# A nanobody against a right-handed beta helix

The target is a protein from Microcoleaceae containing a right-handed beta helix domain, and the sequence used may be just one domain of it. The site spans strands and adjoining loops, where aromatic and aliphatic side chains lie among charged ones.

Target sequence: MDGEGILMQECCGGTTVKNVMIKNNQGNAYIGLYKVQEINHATIENNQILGSDIFVMADTNNQPYRMNQVKIINNQVSGNILAKASLGGQGNEISGNRGNQGGKLEYSCSIEVNNNSGFNTQPCFPLR

Starting nanobody: EVQLVESGGGLVQAGGSLRLSCVASGIGASLSIMAWYRQPPGNERDWVATIIGRVPMYADSVKGRFTVSRDNAKNTLYLQMNSLEPEDTATYYCWDELREIWGQGTLVTVSS

Modelled complex:
């Protein structure tokens, strides 16, 4: 009924996601990393996500937080791709993803974004 | 300059229902990741619910009683609150997660 998903969620307190690879999945499940204290080396690649989203965001309410080396590449996503990195985040990339004009691509300004198509894009947003 | 304005709060008896609205306005307004928080009198703000795209998430204390939803055509986020209890008394705030913007709040008072 509700969509299935891959979700790593943490509120408050130092959870670190390292060396995660989510590749070659197909379905209507979302893929999300939400409010994780630190994300370091996470690759979301070559997935087909029909009717749902990819979202990755660090928890900016608990300092210090970090998001580095997060790659969202070569996915087909009918929904949104949403990403919020730290100001000092490095090596983060959203590239080569394809949508169907049904979703948005929204991202914080430190993330490198190249060669995505089929999304309703917005200007990047600054972190505060 | 996105602004969020909540409405729909009020006084309701225990067991009752209310529907809160949060209207987003301004250039760049987006409802992609939105949350509801509440602040009981004399306490800190507590997370209530988040909606990311079409995916709702809820705090354990409200799961099964509250439903978050959105109407993109109206740039409006909703919180349907059923089976209200006196402990749900609080000022309810909407939150734009990506842009880190709070609304002004709407007071809900649940009487026994």
């Amino acid at each position: 009924m509700d969509g299935e998903g891959i979700l790593m969620q943490e509120c408050c307190g130092g959870t670190t996601v390292k060396n995660v690879m989510i590749k070659n999945n197909q379905g209507n499940a979302y893929i999300g990393l939400y409010k994780v204290q630190e994300i370091n080396h996470a690759t979301i690649e070559n997935n087909q996500i029909l009717g749902s989203d990819i979202f990755v965001m660090a928890d900016t309410n608990n300092q210090p937080y970090r998001m580095n080396q997060v790659k969202i590449i070569n996915n087909q996503v009918s929904g949104n791709i949403l990403a919020k990195a730290s100001l000092g985040g490095q090596g983060n990339e959203i590239s080569g993803n394809r949508g169907n004009q049904g979703g948005k691509l929204e991202y914080s300004c430190s993330i490198e974004v190249n060669n995505n198509s089929g999304f309703n894009t917005q200007p990047c947003f600054p972190l505060r | 300059e996105v602004q969020l304005v909540e409405s729909g709060g009020g006084l309701v008896q225990a067991g009752g229902s209310l529907r809160l609205s949060c209207v987003a306005s301004g250039i760049g307004a987006s409802l992609s990741i939105m949350a509801w928080y509440r602040q009981p009198p004399g306490n800190e703000r507590d997370w209530v619910a988040t909606i990311i795209g079409r995916v709702p998430m809820y705090a354990d204390s409200v799961k099964g009683r509250f439903t978050v939803s959105r109407d993109n055509a109206k740039n409006t986020l909703y919180l349907q609150m059923n089976s209200l209890e006196p402990e749900d008394t609080a000022t309810y705030y909407c939150w734009d997660e990506l842009r880190e913007i709070w609304g002004q709040g709407t007071l809900v008072t649940v009487s026994s």

Numbering is sequential along each chain, not an antibody scheme. All structures and binding effects described here come from a prediction model, not from laboratory experiments. Each variant is made from, and compared with, the best design so far, called the baseline.

## CDR1 and the target's L82, K104 and E106

The first variant combines S32G and I33P. The binder's S32 rests on target L82 and hydrogen-bonds to E106, while its I33 lies against target M57 and L82. The result is a large predicted loss, and the model cannot place the nanobody reliably. A flexible glycine beside a constrained proline may reshape CDR1, though neither change can be blamed separately.

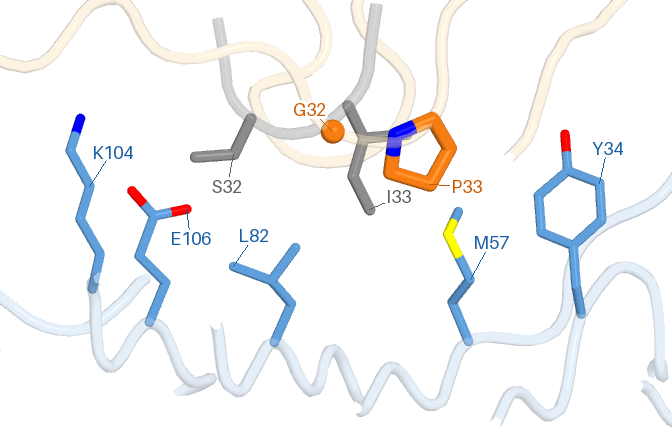
S32G and I33P near target M57, L82 and E106, with old side chains gray, new ones orange and target residues blue. In every panel, a dashed line is a polar contact in that particular model; only those that persist from model to model count as bonds in the text.

S30G removes a binder hydroxyl that hydrogen-bonds to target K104 and E106. Predicted binding is essentially unchanged, so the baseline stays. G30 only brushes K104, and the binder's R99 loses its salt bridge to target E106, while its W47 and E97 gain packing on target C11 and K84. The serine's bonds appear dispensable or readily offset.

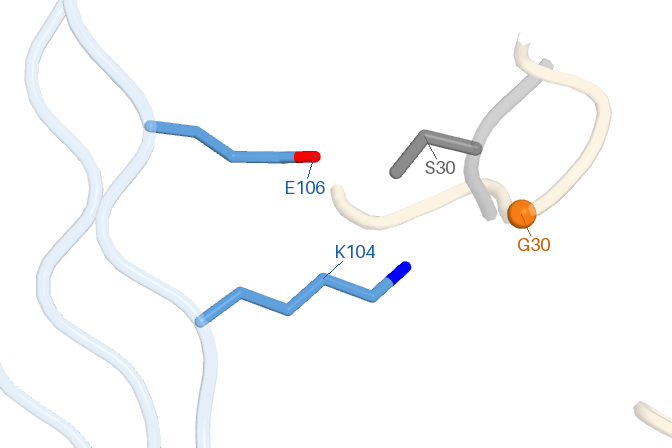
S30G beside target K104 and E106.

## Nonpolar contacts across the three loops

Next, I52V in CDR2 accompanies L98W in CDR3. The binder's I52 touches target Y34 and F55, and its L98 touches target E106 and F125. The pair brings a predicted gain and becomes the baseline. W98 spreads across target A83, K84, E106, Y107 and F125, hydrogen-bonding to E106. V52 keeps only F55, which the binder's V55 now also meets, and the R99 salt bridge disappears. The indole, offering both a broad surface and a hydrogen-bond donor, is the likelier contributor, though it is not tested alone.

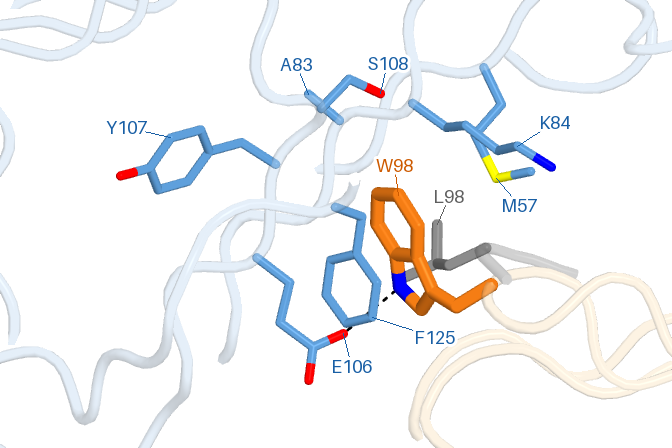
L98W among target A83, K84, E106, Y107 and F125.

I33F puts a ring where the binder's isoleucine meets target M57 and L82. The prediction is level with the baseline, and the change is dropped. F33 keeps M57 and exchanges L82 for Y34 and K84, while the binder's S30 loses its bond to target E106. The extra bulk seems merely to trade contacts.

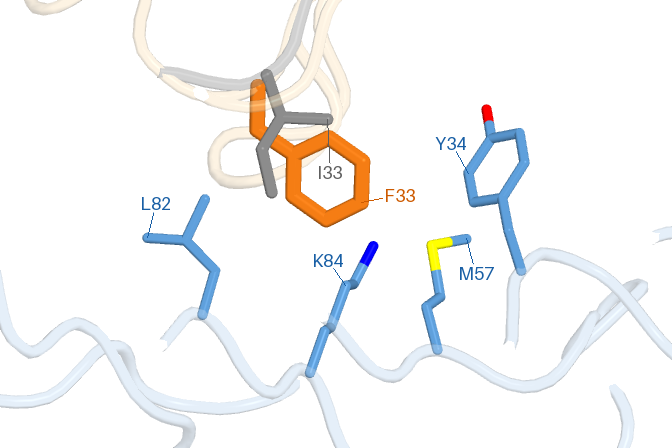
I33F with target Y34, M57, L82 and K84.

S30G returns with V52F, replacing the binder's serine bonded to target E106 and its valine resting on target F55. A predicted loss follows. G30 has no lasting partner, while F52 reaches target Y34, F55 and M57. Since S30G was neutral earlier, the ring is the likelier cause, perhaps crowding the surface despite touching more of it.

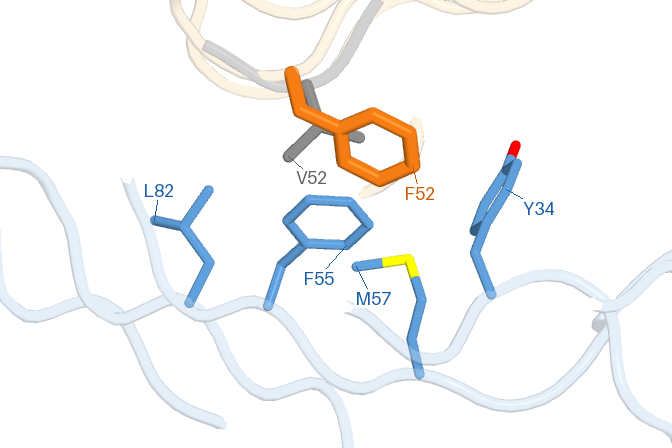
V52F against target Y34, F55 and M57.

Another variant joins S30G to E100L. The binder's S30 bonds to target E106, and its E100 forms a salt bridge with target K84 and lies against R128. This, too, gives a predicted loss. G30 grazes K104, and L100 makes only glancing contact with K84 and R128. Removing a negative charge from between two basic residues probably accounts for the cost.

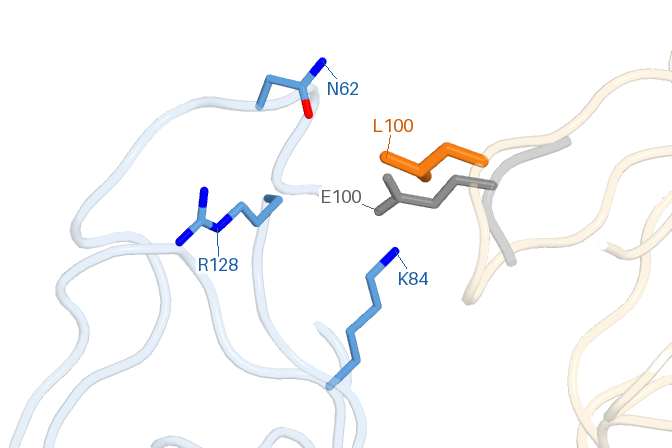
E100L near target K84 and R128.

S30T and V52I each add a methyl group, to the binder residues touching target E106 and F55 respectively. No appreciable change is predicted, and neither is kept. T30 skims target K104, E106 and Q122, while I52 regains Y34. Valine and isoleucine look interchangeable here, which supports W98 as the source of the earlier predicted gain.

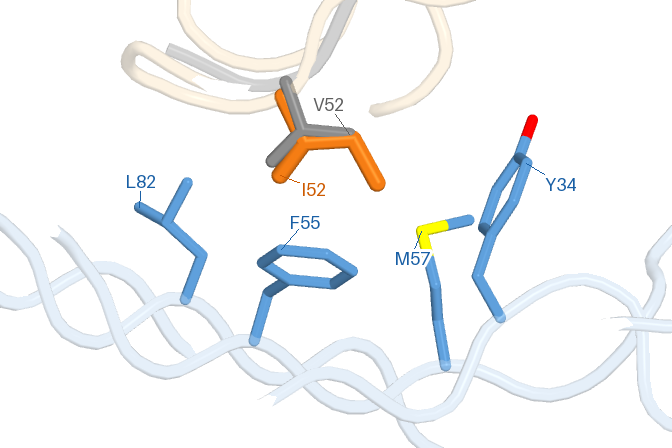
V52I beside target Y34 and F55.

## CDR2 and the target's D53, Y34 and F55

R54H and P56S alter a binder arginine that only grazes target D53 and a proline with no consistent target contact. Together they yield a predicted gain, and both enter the baseline. H54 lies against D53 and hydrogen-bonds to it through side chain and backbone, while S56 remains without a partner. The compact histidine may suit the aspartate better, or removing proline may let the loop settle; the two effects are not separated.

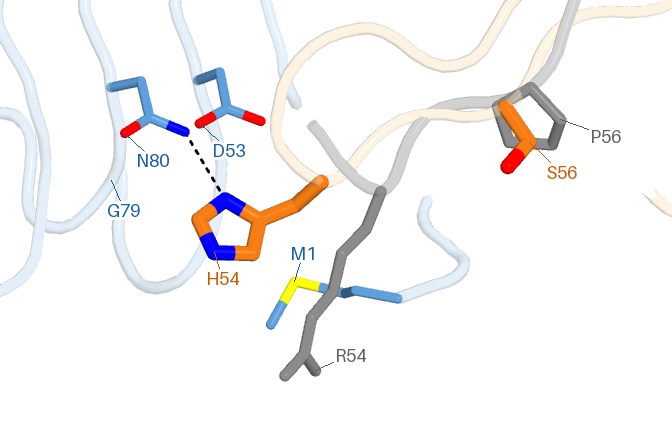
R54H and P56S, with target D53, G79 and N80.

G53R is paired with E100D. The binder's G53 lightly touches target D53, N80 and L82, and its E100 is bridged to target K84. The predicted loss is large. R53 forms a salt bridge with target D53, but H54 loses all its contacts there. D100 touches R128 and no longer bridges to K84, while the binder's E97 picks up target Y34. Arginine may displace H54, and aspartate may be too short for K84; either could be costly.

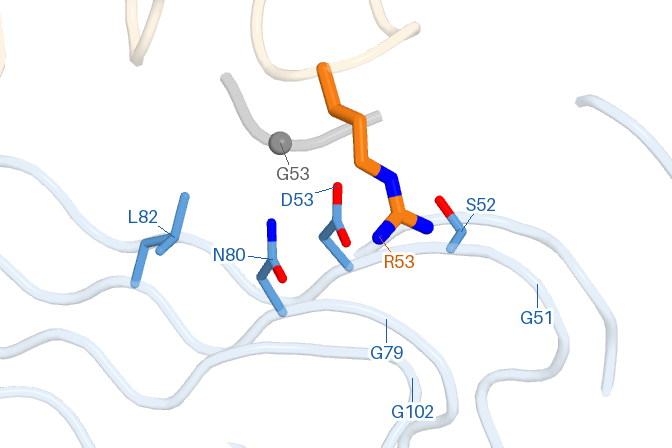
G53R near target D53, N80 and L82.

M57L changes a binder methionine nestled against target L7, Y34 and F55. On its own it produces a predicted gain and is carried forward. L57 has the same partners, and the binder's E100 adds packing on target K84. The contacts explain little, though the branched, less flexible leucine may fit this nonpolar patch more snugly.

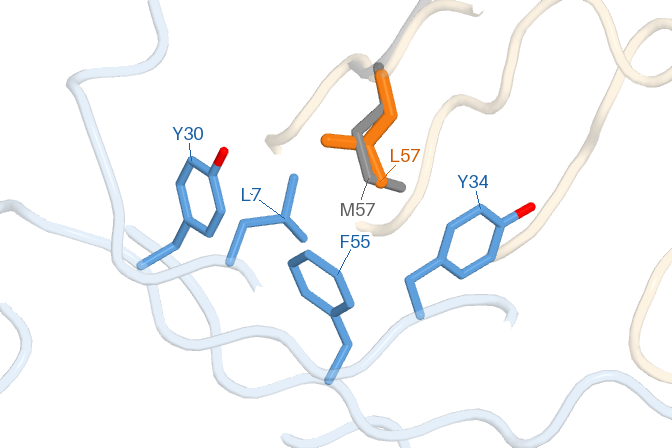
M57L among target L7, Y34 and F55.

## The charged flank and the central strands

S32D introduces a charge where the binder's serine touches target L82 and bonds to E106. The outcome is neither a predicted gain nor a loss, so serine stays. D32 forms a salt bridge with target K104 but also sits close to the negative E106. Attraction and repulsion plausibly cancel.

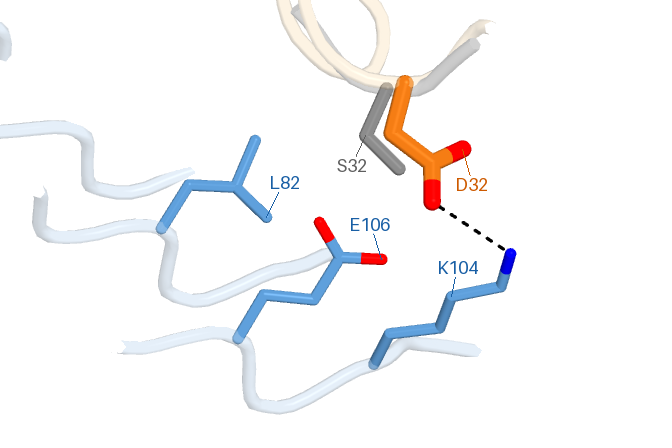
S32D with target L82, K104 and E106.

S32N and E100N replace that same binder serine and the glutamate that contacts target K84 and R128. This variant shows a predicted loss. N32 still bonds to target E106, whereas N100 offers K84 only a hydrogen bond, and the binder's E97 stops packing on that lysine. As with E100L, the missing salt bridge is a likely cause, although N32 may contribute.

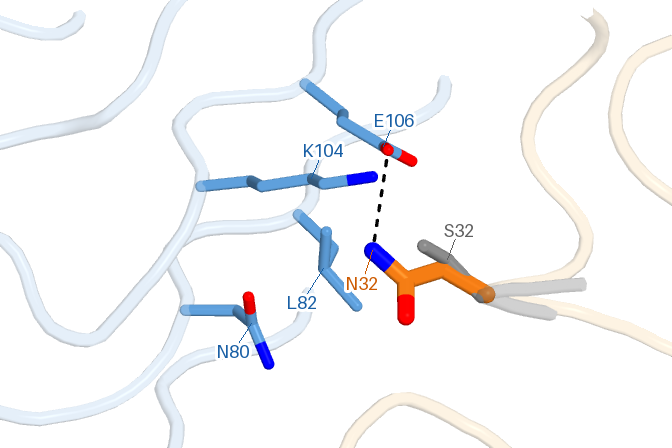
S32N near target L82, K104 and E106.

L57F enlarges the binder side chain on target L7, Y34 and F55, while E100D shortens the one bridged to target K84. The model returns a large predicted loss. F57 keeps the same partners, and D100 bridges to R128 instead. The binder's V52 gains target Y34, but in the framework Y37 loses its bond to target K35, and W47 leaves Q9 and Y34. The ring may push the framework away, although E100D has now featured in both this and an earlier large predicted loss.

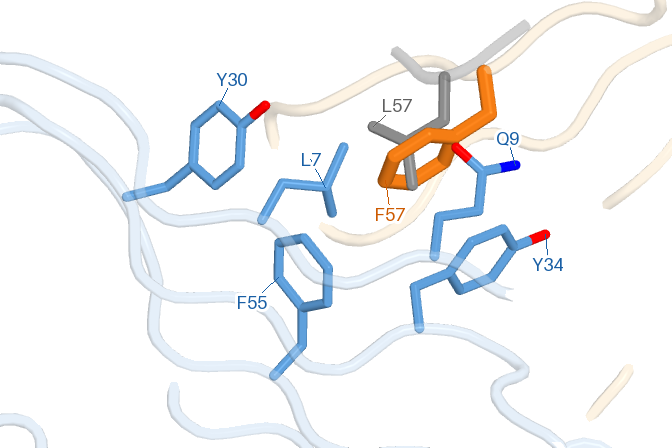
L57F against target L7, Y34 and F55.

S32D comes back with I33L, at binder positions touching target L82 and E106, and M57 and L82, respectively. Predicted binding holds steady, and the baseline stands. D32 again sits between attraction to K104 and repulsion from E106, while L33 keeps only M57. Packing on L82 from these positions appears optional.

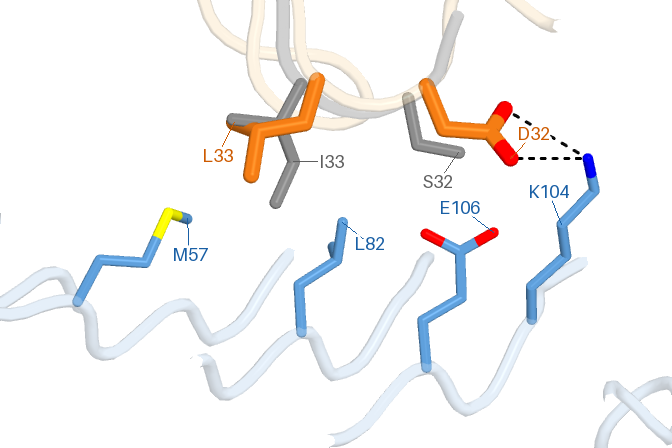
S32D and I33L with target M57, L82, K104 and E106.

T50N and G53N place amides in CDR2, where the binder's T50 packs and hydrogen-bonds against target Y34 and its G53 skirts target D53, N80 and L82. A large predicted loss results, with no dependable binding arrangement to inspect. Asparagine may spoil the fit to Y34, or position 53 may lack room for a side chain.

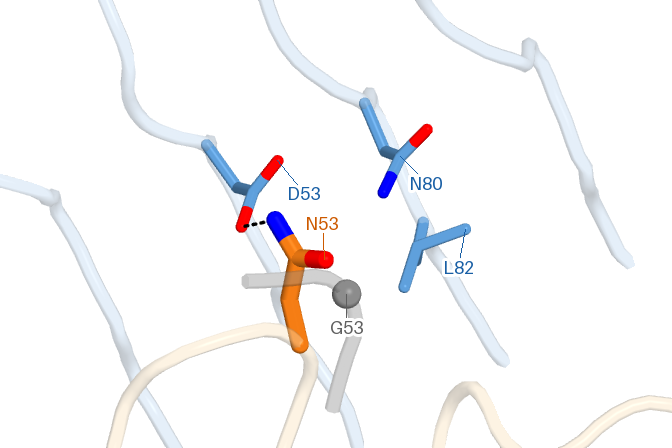
G53N near target D53, N80 and L82.

I33P is tried with R99G. The binder's I33 lies on target M57 and L82, and its R99 makes a backbone hydrogen bond with target R128. The prediction scarcely moves, and neither change is adopted. P33 keeps both partners, G99 has no regular contact, and the binder's S32 loses its bond to target E106. Proline is thus tolerated here, suggesting that the first variant suffered from S32G or the combination, although the baseline differs.

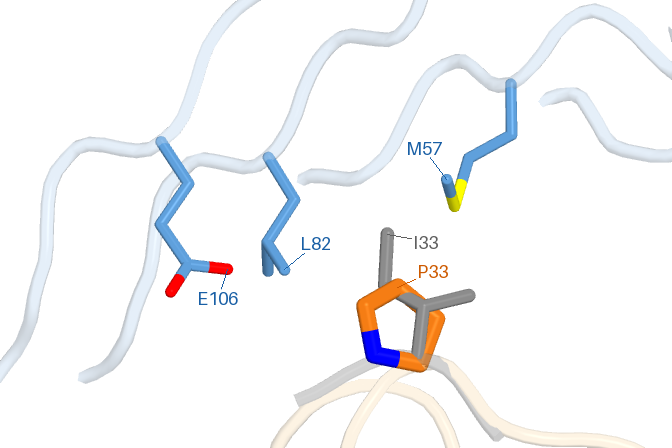
I33P with target M57, L82 and E106.

## What the target asks of a binder

The best design carries I52V, R54H, P56S, M57L and L98W. It shows a large predicted gain over the start, and its interface is modelled with confidence.

Final nanobody: EVQLVESGGGLVQAGGSLRLSCVASGIGASLSIMAWYRQPPGNERDWVATIVGHVSLYADSVKGRFTVSRDNAKNTLYLQMNSLEPEDTATYYCWDEWREIWGQGTLVTVSS

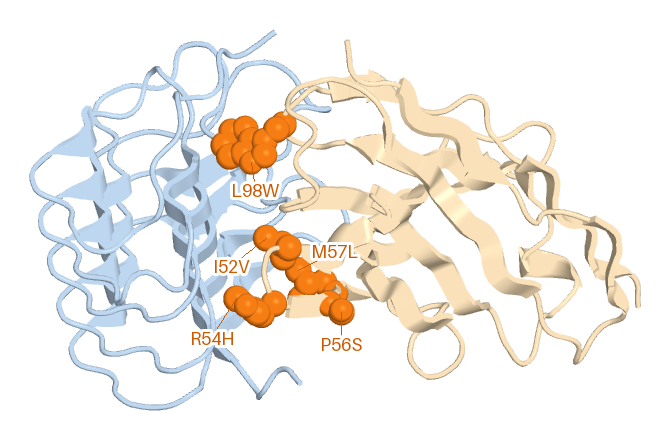
The final complex, with the target pale blue, the binder pale orange and side chains that differ from the start as orange spheres.

In CDR3, the predictions favor tryptophan at 98, covering the target from K84 to F125, and glutamate at 100, bridged to target K84 alongside the binder's E97. Every variant that shortens or neutralizes E100 shows a predicted loss, though each includes a second change.

In CDR2, they favor leucine at 57 and valine or isoleucine at 52 on the target's aromatic patch, with T50 against target Y34 and the framework's Y37 and W47 close by. Histidine at 54, introduced with serine at 56, engages target D53. Phenylalanine at 52 or 57, asparagine at 50 and side chains at 53 look best avoided, again on evidence from paired changes.

CDR1 tolerates several replacements without a predicted gain, but not G32 together with P33. Across the site, the predictions favor side chains that fit while preserving their neighbors' contacts, and an added ring or salt bridge is not enough in itself.